Designing a minibinder for mannitol-specific phosphotransferase enzyme IIA

The starting design is a helical minibinder of 93 residues, set against the mannitol-specific phosphotransferase enzyme IIA component from Microbacteriaceae. All structures and binding changes here are a computer model's predictions, not laboratory observations.

Target sequence: MAPTLDELGRLLPDAGIAFDLDFDDRNGVIRHVGGMLVARGSVEASYIAEMLDRERAVSTYVGHGIAMPHGTLGAKDEVLAEGLAFVRLAHPVDWGGESVSVVIGIAARGRRYIALLSQLAAALLDGGRAEALLSAATPSEVRSLLAG

Starting binder: QTLKEIREEIIEEYKEDLKELKKEYKEHKKKNPEVTKDSKKVYKRILQILLEDFRELLREVDDDDDDDDGGDEDEELVRDLREKAEEEADKLQ

A model of the two together, with the target as the first chain:
């Protein structure tokens, strides 16, 4: 079941949404998205290394040009508050053999993390909504598409 | 709350999350039959991501319990859940 608009207003404020950024590789994207989570106060800086480590284990590419990087769950002390960061890329980035244009970073811990990942992933089973994220023009539109 | 109780809650939450994801996939497939191949790939990817996260979570709980030798049990559980989830995805052609 997708997150509500009220939850997304808290988890993904306008400052957590960036459009048309450009990077050479997925590690650069992950560092930027992790930096956005740090800047909002959701995670400590060491969480970025955890996100990079987690991506190497099993890629967080979900399909439809979307990846959902997050830290290892053992990084529970580095998560200070739940939060999301959304980046659309100006040019697709290679993501372990897949082409990614939208990246959604996740800060959550414990049992809350599994529920949140599941809710976001279920919303993105809809290829039409995933495709609409590629052309979204405003932060409000992004939140509406993720809310379902 | 004991570590054993926490571990059991994590397992039950994961099973419920898998059940809900399967329900969402069935509903999506019914609404969008022409894209079944693509949505099956997405569903399998989400399962792999959730399974790896679940494996890591169990490992952290087991590491906090010095008397627990459940590492082999966790790997078998993860494998069984993965096999079951992949079987169910194949049935939902």
């Amino acid at each position: 079941m997708a997150p509500t608009l009220d939850e997304l207003g808290r988890l993904l404020p306008d400052a957590g949404i960036a459009f048309d950024l450009d990077f050479d590789d997925r590690n650069g994207v992950i560092r930027h998205v992790g930096g956005m989570l740090v800047a909002r106060g959701s995670v400590e800086a060491s969480y970025i290394a955890e996100m990079l480590d987690r991506e190497r284990a099993v890629s967080t590419y979900v399909g439809h040009g979307i990846a959902m990087p997050h830290g290892t769950l053992g990084a529970k002390d580095e998560v200070l508050a739940e939060g999301l960061a959304f980046v659309r890329l100006a040019h697709p980035v290679d993501w372990g053999g897949e082409s990614v244009s939208v990246v959604i970073g996740i800060a959550a811990r414990g049992r809350r993390y599994i529920a949140l990942l599941s809710q976001l992933a279920a919303a993105l089973l809809d290829g039409g909504r995933a495709e609409a994220l590629l052309s979204a023009a405003t932060p409000s539109e992004v939140r509406s598409l993720l809310a379902g | 709350q004991t570590l054993k109780e926490i571990r059991e809650e994590i397992i039950e939450e994961y099973k419920e999350d898998l059940k809900e994801l399967k329900k969402e996939y069935k509903e999506h497939k019914k609404k969008n039959p022409e894209v079944t191949k693509d949505s099956k790939k997405v569903y399998k990817r989400i399962l792999q991501i959730l399974l790896e996260d679940f494996r890591e979570l169990l490992r952290e709980v087991d590491d906090d319990d010095d008397d627990d030798d459940g590492g082999d049990e966790d790997e078998e559980l993860v494998r069984d859940l993965r096999e079951k989830a992949e079987e169910e995805a194949d049935k939902l052609q």

The binder's second helix makes most of the contact, lying across the target's loops around Thr60 and Leu73 and the helix bearing Ile114 and Ala121. Its first helix runs alongside, reaching target Arg111 and Leu125. Each variant is compared with the parent, the best design so far, and every swap is in the binder.

1. True or false: Arg45Asn + Ile49Val + Leu57Tyr would boost affinity? Arg45 hydrogen-bonds to the target backbone at Ser59 and Tyr61, Ile49 rests on target Thr60, and Leu57 on target Leu73. False; predicted affinity stays level, and the parent stands. Asn45 bonds to the backbone of target Val62 instead, while Val49 and Tyr57 keep the old partners, so the contacts seem roughly equivalent.

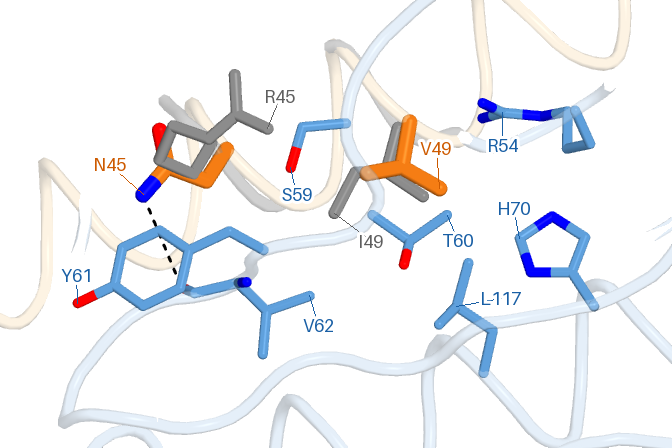
Ile49Val and Arg45Asn beside target Ser59, Thr60, Tyr61 and Val62, with old side chains gray, new ones orange and target residues blue. These views use one predicted model apiece and draw its polar contacts as dashes; some don't hold up in repeat predictions, and the text doesn't count them.

2. Does Leu21Phe + Val42Phe + Asp53Leu leave binding intact? Leu21 has no steady partner, Val42 touches target Leu125, and Asp53 forms a salt bridge with target Arg54 and hydrogen bonds with His70 and Tyr113. Yes, and predicted binding improves, making this the parent. Phe21 covers target Ala121, Ala122 and Leu125, Phe42 fits between the Val62 loop and Leu124, and Leu53 meets Leu73, Tyr113 and Ile114. Burying more nonpolar surface probably outweighs the lost polar bonds, though no swap can be credited alone.

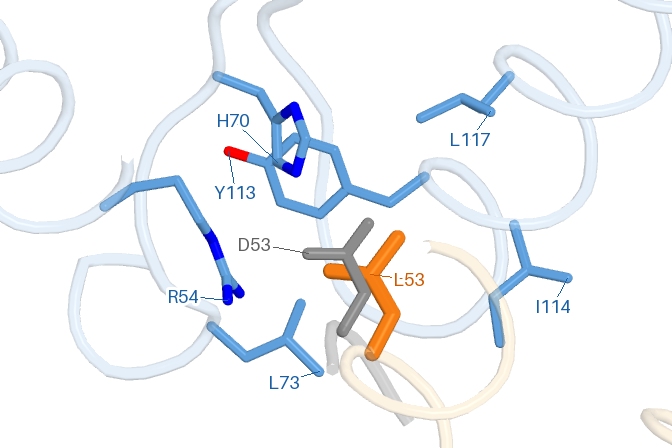
Asp53Leu among target Arg54, His70, Leu73, Tyr113 and Ile114.

3. Is His28Gln + Glu52Ile a neutral change? His28 lies against target Leu125 and Asp126, bonding to the former's backbone, and Glu52 against target Val58. No, it is predicted to be beneficial and becomes the parent. Gln28 keeps both neighbors without the bond, and Ile52 offers Val58 a hydrophobic partner, which plausibly suits it better. Binder Glu9 and Ile10 also engage target Arg111.

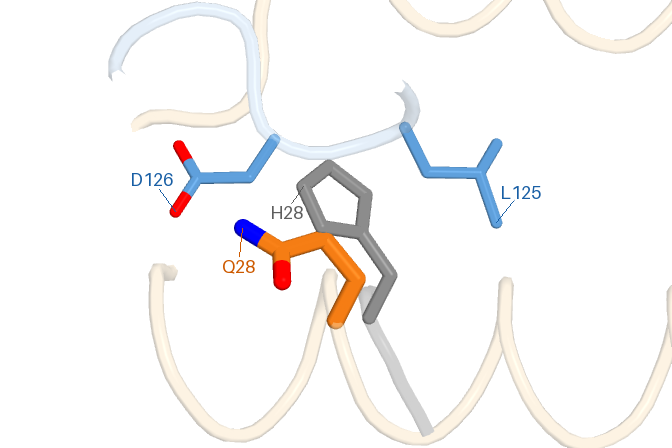
His28Gln beside target Leu125 and Asp126.

4. What is your call on Ser39Leu + Gln48Val + Glu83Lys: keep, cut or indifferent? Ser39 grazes target His64 and Leu125, and the other two have no lasting contact. Keep; modelled binding improves, and these swaps carry forward. Leu39 settles on target Leu125, perhaps extending the hydrophobic cluster, while Val48 only brushes Val58 and Lys83 stays clear. Binder Arg45 trades its backbone bonds for a salt bridge with target Glu98.

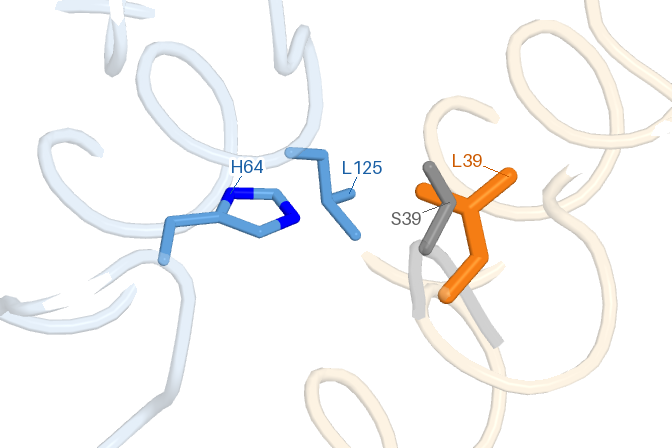
Ser39Leu near target His64 and Leu125.

5. True or false: Ile49Leu + Leu57Asn would raise affinity? Ile49 contacts target Thr60 and Leu117, and Leu57 contacts target Leu73, Gly110 and Arg111. False; predicted affinity goes down, so the parent stays. Leu49 shifts from Thr60 toward target Val58 and His70, and Asn57 keeps its neighbors without forming hydrogen bonds. Binder Ile46 and Leu53 each lose a partner, suggesting a looser fit.

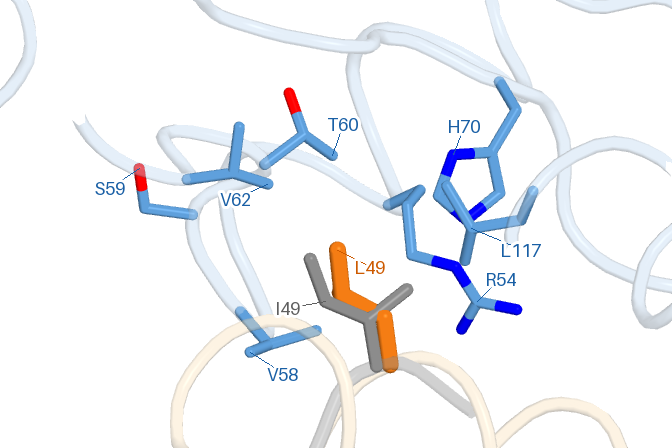
Ile49Leu among target Val58, Thr60, His70 and Leu117.

6. Does binding survive Thr2Ser + Leu3Ala + Asp17Phe intact? Of the three, only Asp17 touches the target, at Ile114. No, the model predicts impaired binding, and the swaps are dropped. Phe17 reaches target Ile114 and Ala115, but binder Glu13 no longer packs against Arg111, nor binder Tyr14 against Ile114. The bulky ring may be nudging the first helix away.

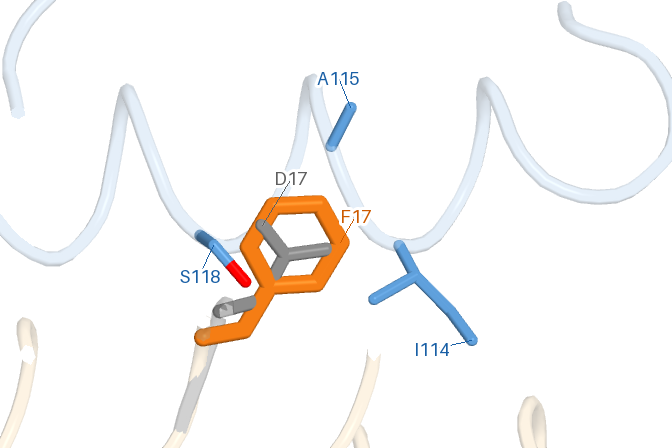
Asp17Phe beside target Ile114, Ala115 and Ser118.

7. Is Tyr14Asp + Lys31Trp + Glu60Asp neutral for binding? Tyr14 leans on target Ile114, Glu60 on target Leu73, and Lys31 has no regular partner. No, it is predicted to be severely detrimental and is discarded. The model cannot place this variant reliably, so there are no new contacts to read. A charge replacing an aromatic ring beside hydrophobic Ile114 is one possible cause.

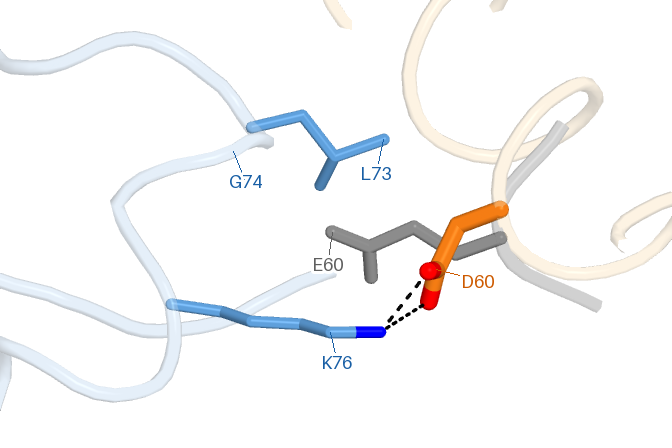
Glu60Asp near target Leu73, Gly74 and Lys76.

8. Would you keep Leu50Arg + Leu53Ile, cut it, or shrug? Leu50 sits on target Ile114, Leu117 and Ser118, and Leu53 on target Leu73, Tyr113 and Ile114. Cut; computed binding worsens sharply, and no trustworthy arrangement emerges. Arginine would bring a charge into a largely nonpolar patch, and isoleucine branches closer to the backbone than leucine does. Either could spoil the fit.

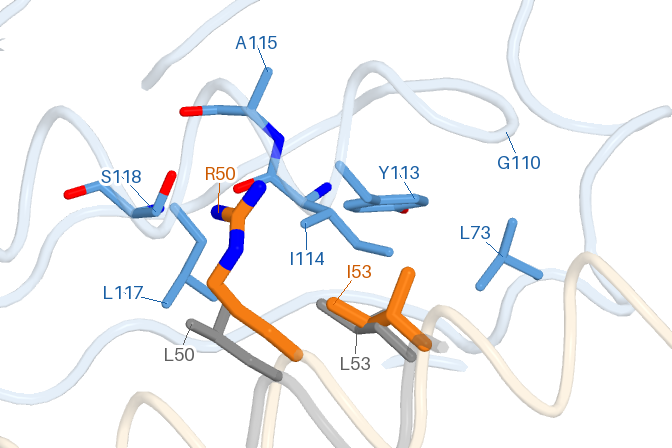
Leu53Ile and Leu50Arg laid onto the parent's pose, near target Leu73, Tyr113, Ile114 and Leu117.

9. True or false: Leu53Met + Glu56Val + Glu60Pro would strengthen binding? All three old residues touch target Leu73, and Glu56 also hydrogen-bonds to its backbone. False; predicted affinity falls steeply, and the parent remains. The variant's position on the target is uncertain. Valine cannot make that side-chain bond and proline tends to disrupt helices, so methionine need not be at fault.

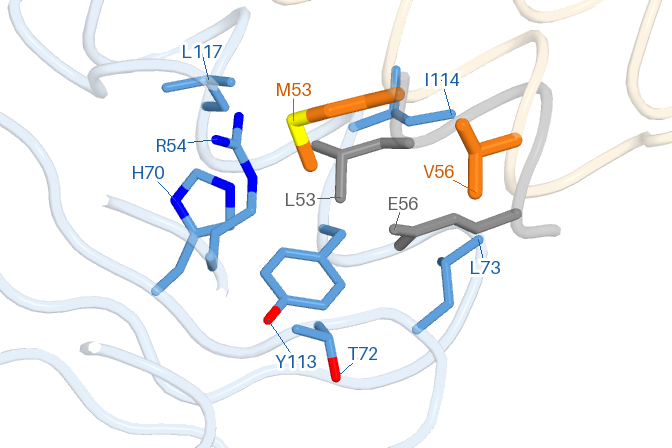
Leu53Met and Glu56Val near target Arg54, Leu73, Tyr113 and Ile114.

10. Does Ile10Phe + Glu13Asp + Leu50Ile preserve binding? Ile10 and Glu13 meet target Arg111, the latter through a salt bridge, and Leu50 sits on the target's Ile114 patch. No, predicted binding is badly impaired, and the variant is set aside. Asp13 keeps the bridge, but Phe10 loses touch, binder Glu9 lets go of Arg111, and Ile50 only skims the patch. Side-chain shape seems to matter here as well as hydrophobicity.

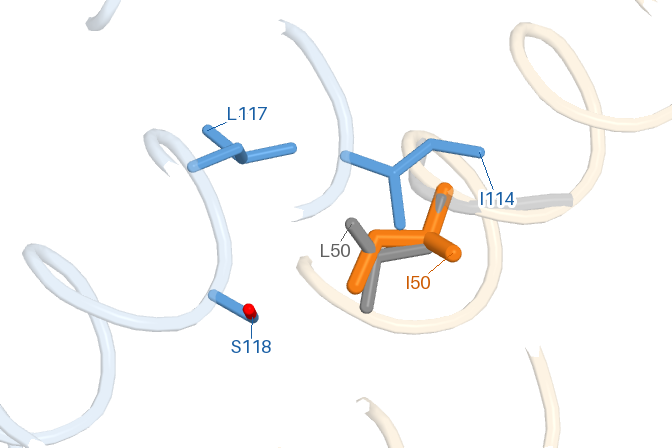
Leu50Ile facing target Ile114, Leu117 and Ser118.

11. Is Asp17Asn + Ile46Val + Leu57Asn + Ala85Asn a neutral change? Asp17 touches target Ile114, Ile46 target Val62, Leu117 and Ala121, and Leu57 target Leu73, Gly110 and Arg111; Ala85 has no steady contact. No, the prediction is beneficial, and this becomes the parent. Asn17 hydrogen-bonds to target Ser118, and Asn57 to the backbone of Gly110 and Arg111. Val46 gives up Leu117, and Asn85 remains clear of the target. The new bonds may explain the gain, but Asn57 made none in variant 5, so its value probably depends on the accompanying swaps.

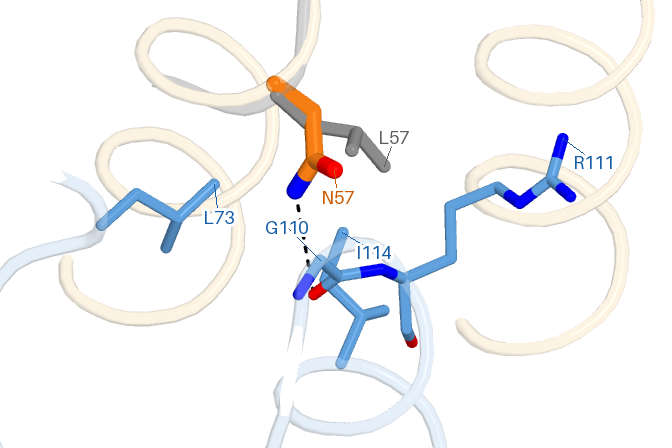
Leu57Asn beside target Leu73, Gly110 and Arg111.

12. Keep, cut or indifferent: Glu9Asp + Phe21Val + Leu50Arg + Asn57Gln? Glu9 pairs with target Arg111, Phe21 covers the Ala121 region, Leu50 the Ile114 patch, and Asn57 bonds to the backbone near Gly110. Cut; modelled binding is far worse, with no dependable placement. Leu50Arg, shared with variant 8, is a natural suspect, although shrinking Phe21 would also remove hydrophobic cover.

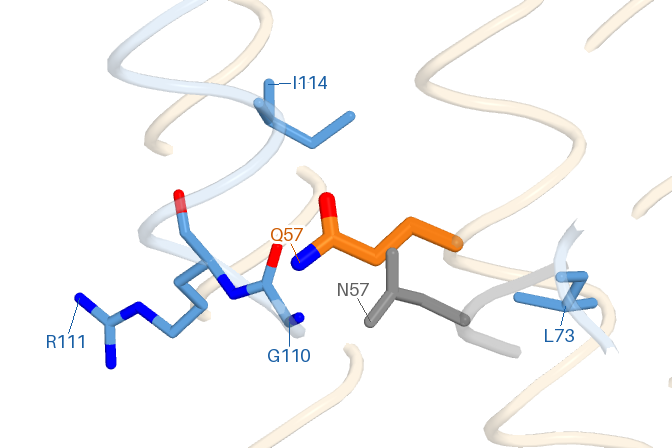
Asn57Gln near target Leu73, Gly110 and Arg111.

13. True or false: Glu9Tyr + Arg45Pro + Glu60Asp would increase affinity? Glu9 bridges to target Arg111, Arg45 to target Glu98 while bonding to Val62's backbone, and Glu60 touches target Leu73. False; expected affinity drops heavily, so the parent holds. No convincing complex is found. Asparagine was tolerated at 45, which points to proline's effect on the helix, but Glu9's bridge also goes and Glu60Asp recurs from variant 7.

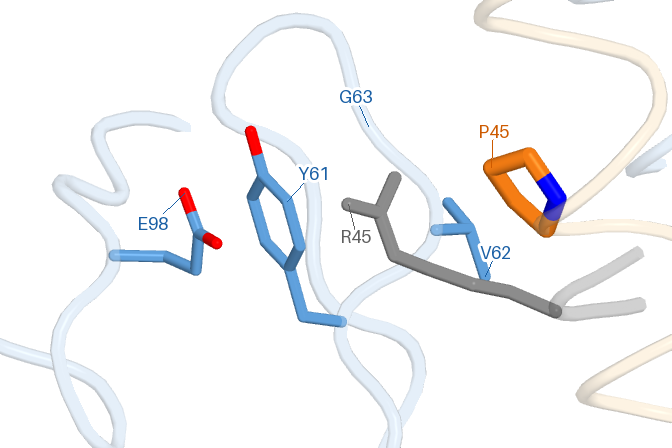
Arg45Pro beside target Tyr61, Val62 and Glu98.

14. Does Phe21Ile + Leu53Ile + Glu56Phe leave binding intact? Phe21 lies on target Ala121, Ala122 and Leu125, Leu53 on Tyr113 and Ile114, and Glu56 bonds to target Arg54 and Leu73's backbone. No, predicted binding suffers greatly, and the swaps are rejected. The model cannot settle on a pose. Phenylalanine would forfeit Glu56's polar bonds, and the isoleucines may fit their sites poorly.

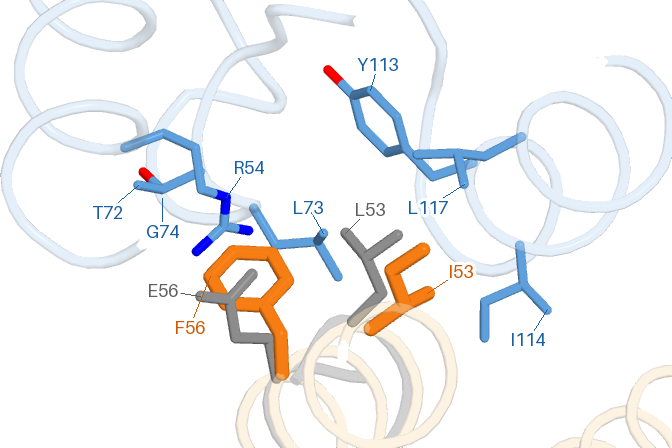
Leu53Ile and Glu56Phe laid onto the parent's pose, near target Arg54, Leu73, Tyr113 and Ile114.

15. Is Ile10Thr + Glu24Lys + Ile49Lys neutral? Ile10 touches target Arg111, Glu24 target Ala122 and Leu125, and Ile49 target Thr60 and Leu117. Yes, it is neutral in the prediction, and the parent is retained. Thr10 keeps Arg111 and Lys24 keeps Ala122. Lys49 leaves Leu117 but hydrogen-bonds to the target backbone at Ser59 and Tyr61, perhaps offsetting the lost packing.

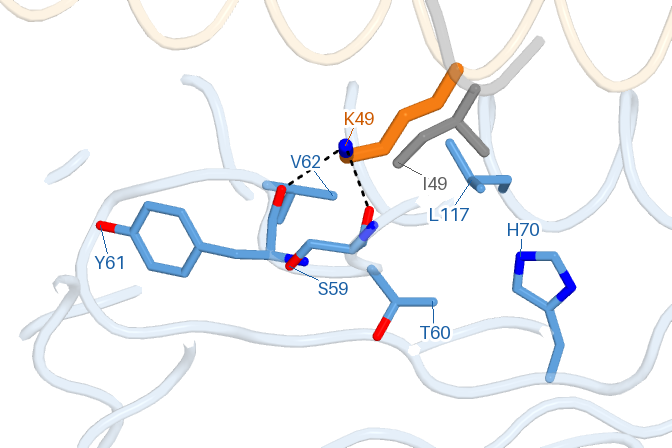
Ile49Lys beside target Ser59, Thr60, Tyr61 and Val62.

16. What is your call on Lys37Pro + Phe54Leu? Lys37 makes no steady contact, and Phe54 just brushes target Ile114. Indifferent; computed binding is flat, and the parent stays. Pro37 is likewise clear of the target and Leu54 equally marginal, so neither position appears to contribute much.

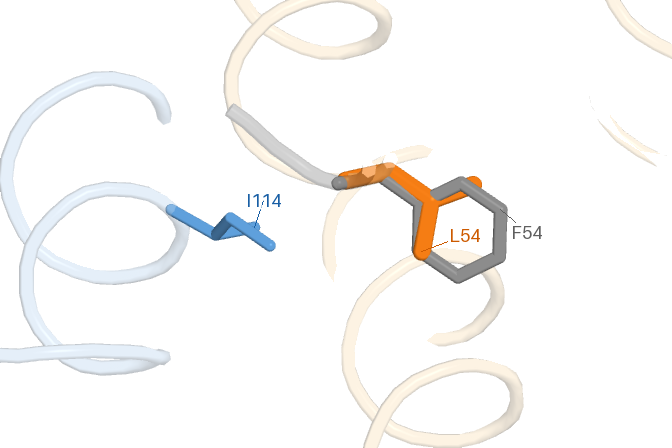
Phe54Leu near target Ile114.

The best design is variant 11, which also inherits the swaps of variants 2, 3 and 4. It is predicted to bind far better than the start, with a confidently modelled interface.

Final binder: QTLKEIREEIIEEYKENLKEFKKEYKEQKKKNPEVTKDLKKFYKRVLVILLILFRENLREVDDDDDDDDGGDEDEELVRDLRKKNEEEADKLQ

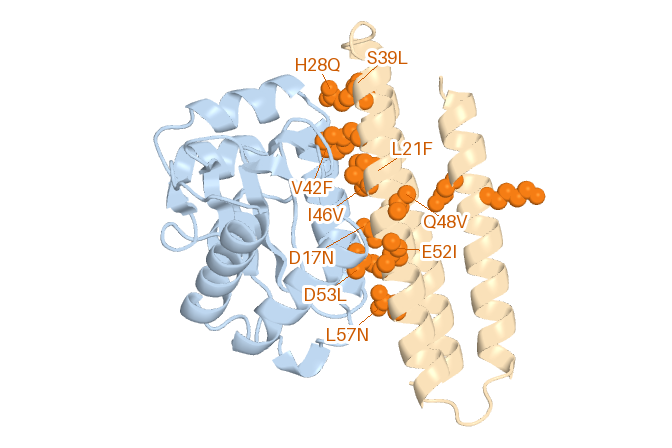
The whole final complex, with the target pale blue, the binder pale orange and side chains that differ from the start as orange spheres.

What does this target want? Since swaps came in groups, each preference is an inference. The predictions favor a hydrophobic center: binder Phe21 and Phe42, supported by Leu39, around target Ala121 and Leu125, and binder Leu50 and Leu53 around target Ile114, with Val46 and Ile52 covering target Val62 and Val58. Around that center they favor polar side chains with specific partners: binder Glu9 and Glu13 for target Arg111, Asn17 for Ser118, Arg45 for Glu98, Glu56 for Arg54, and Asn57 where it can bond to the backbone at Gly110 and Arg111.

Binder positions 37 and 54 look forgiving, and 49 accepts valine or lysine, though the variant with leucine there fared worse. The predictions argue against arginine at 50, isoleucine at 50 or 53, valine or isoleucine at 21, a bulky ring at 17, nonpolar residues at 56, aspartate at 60, and proline at 45 or 60.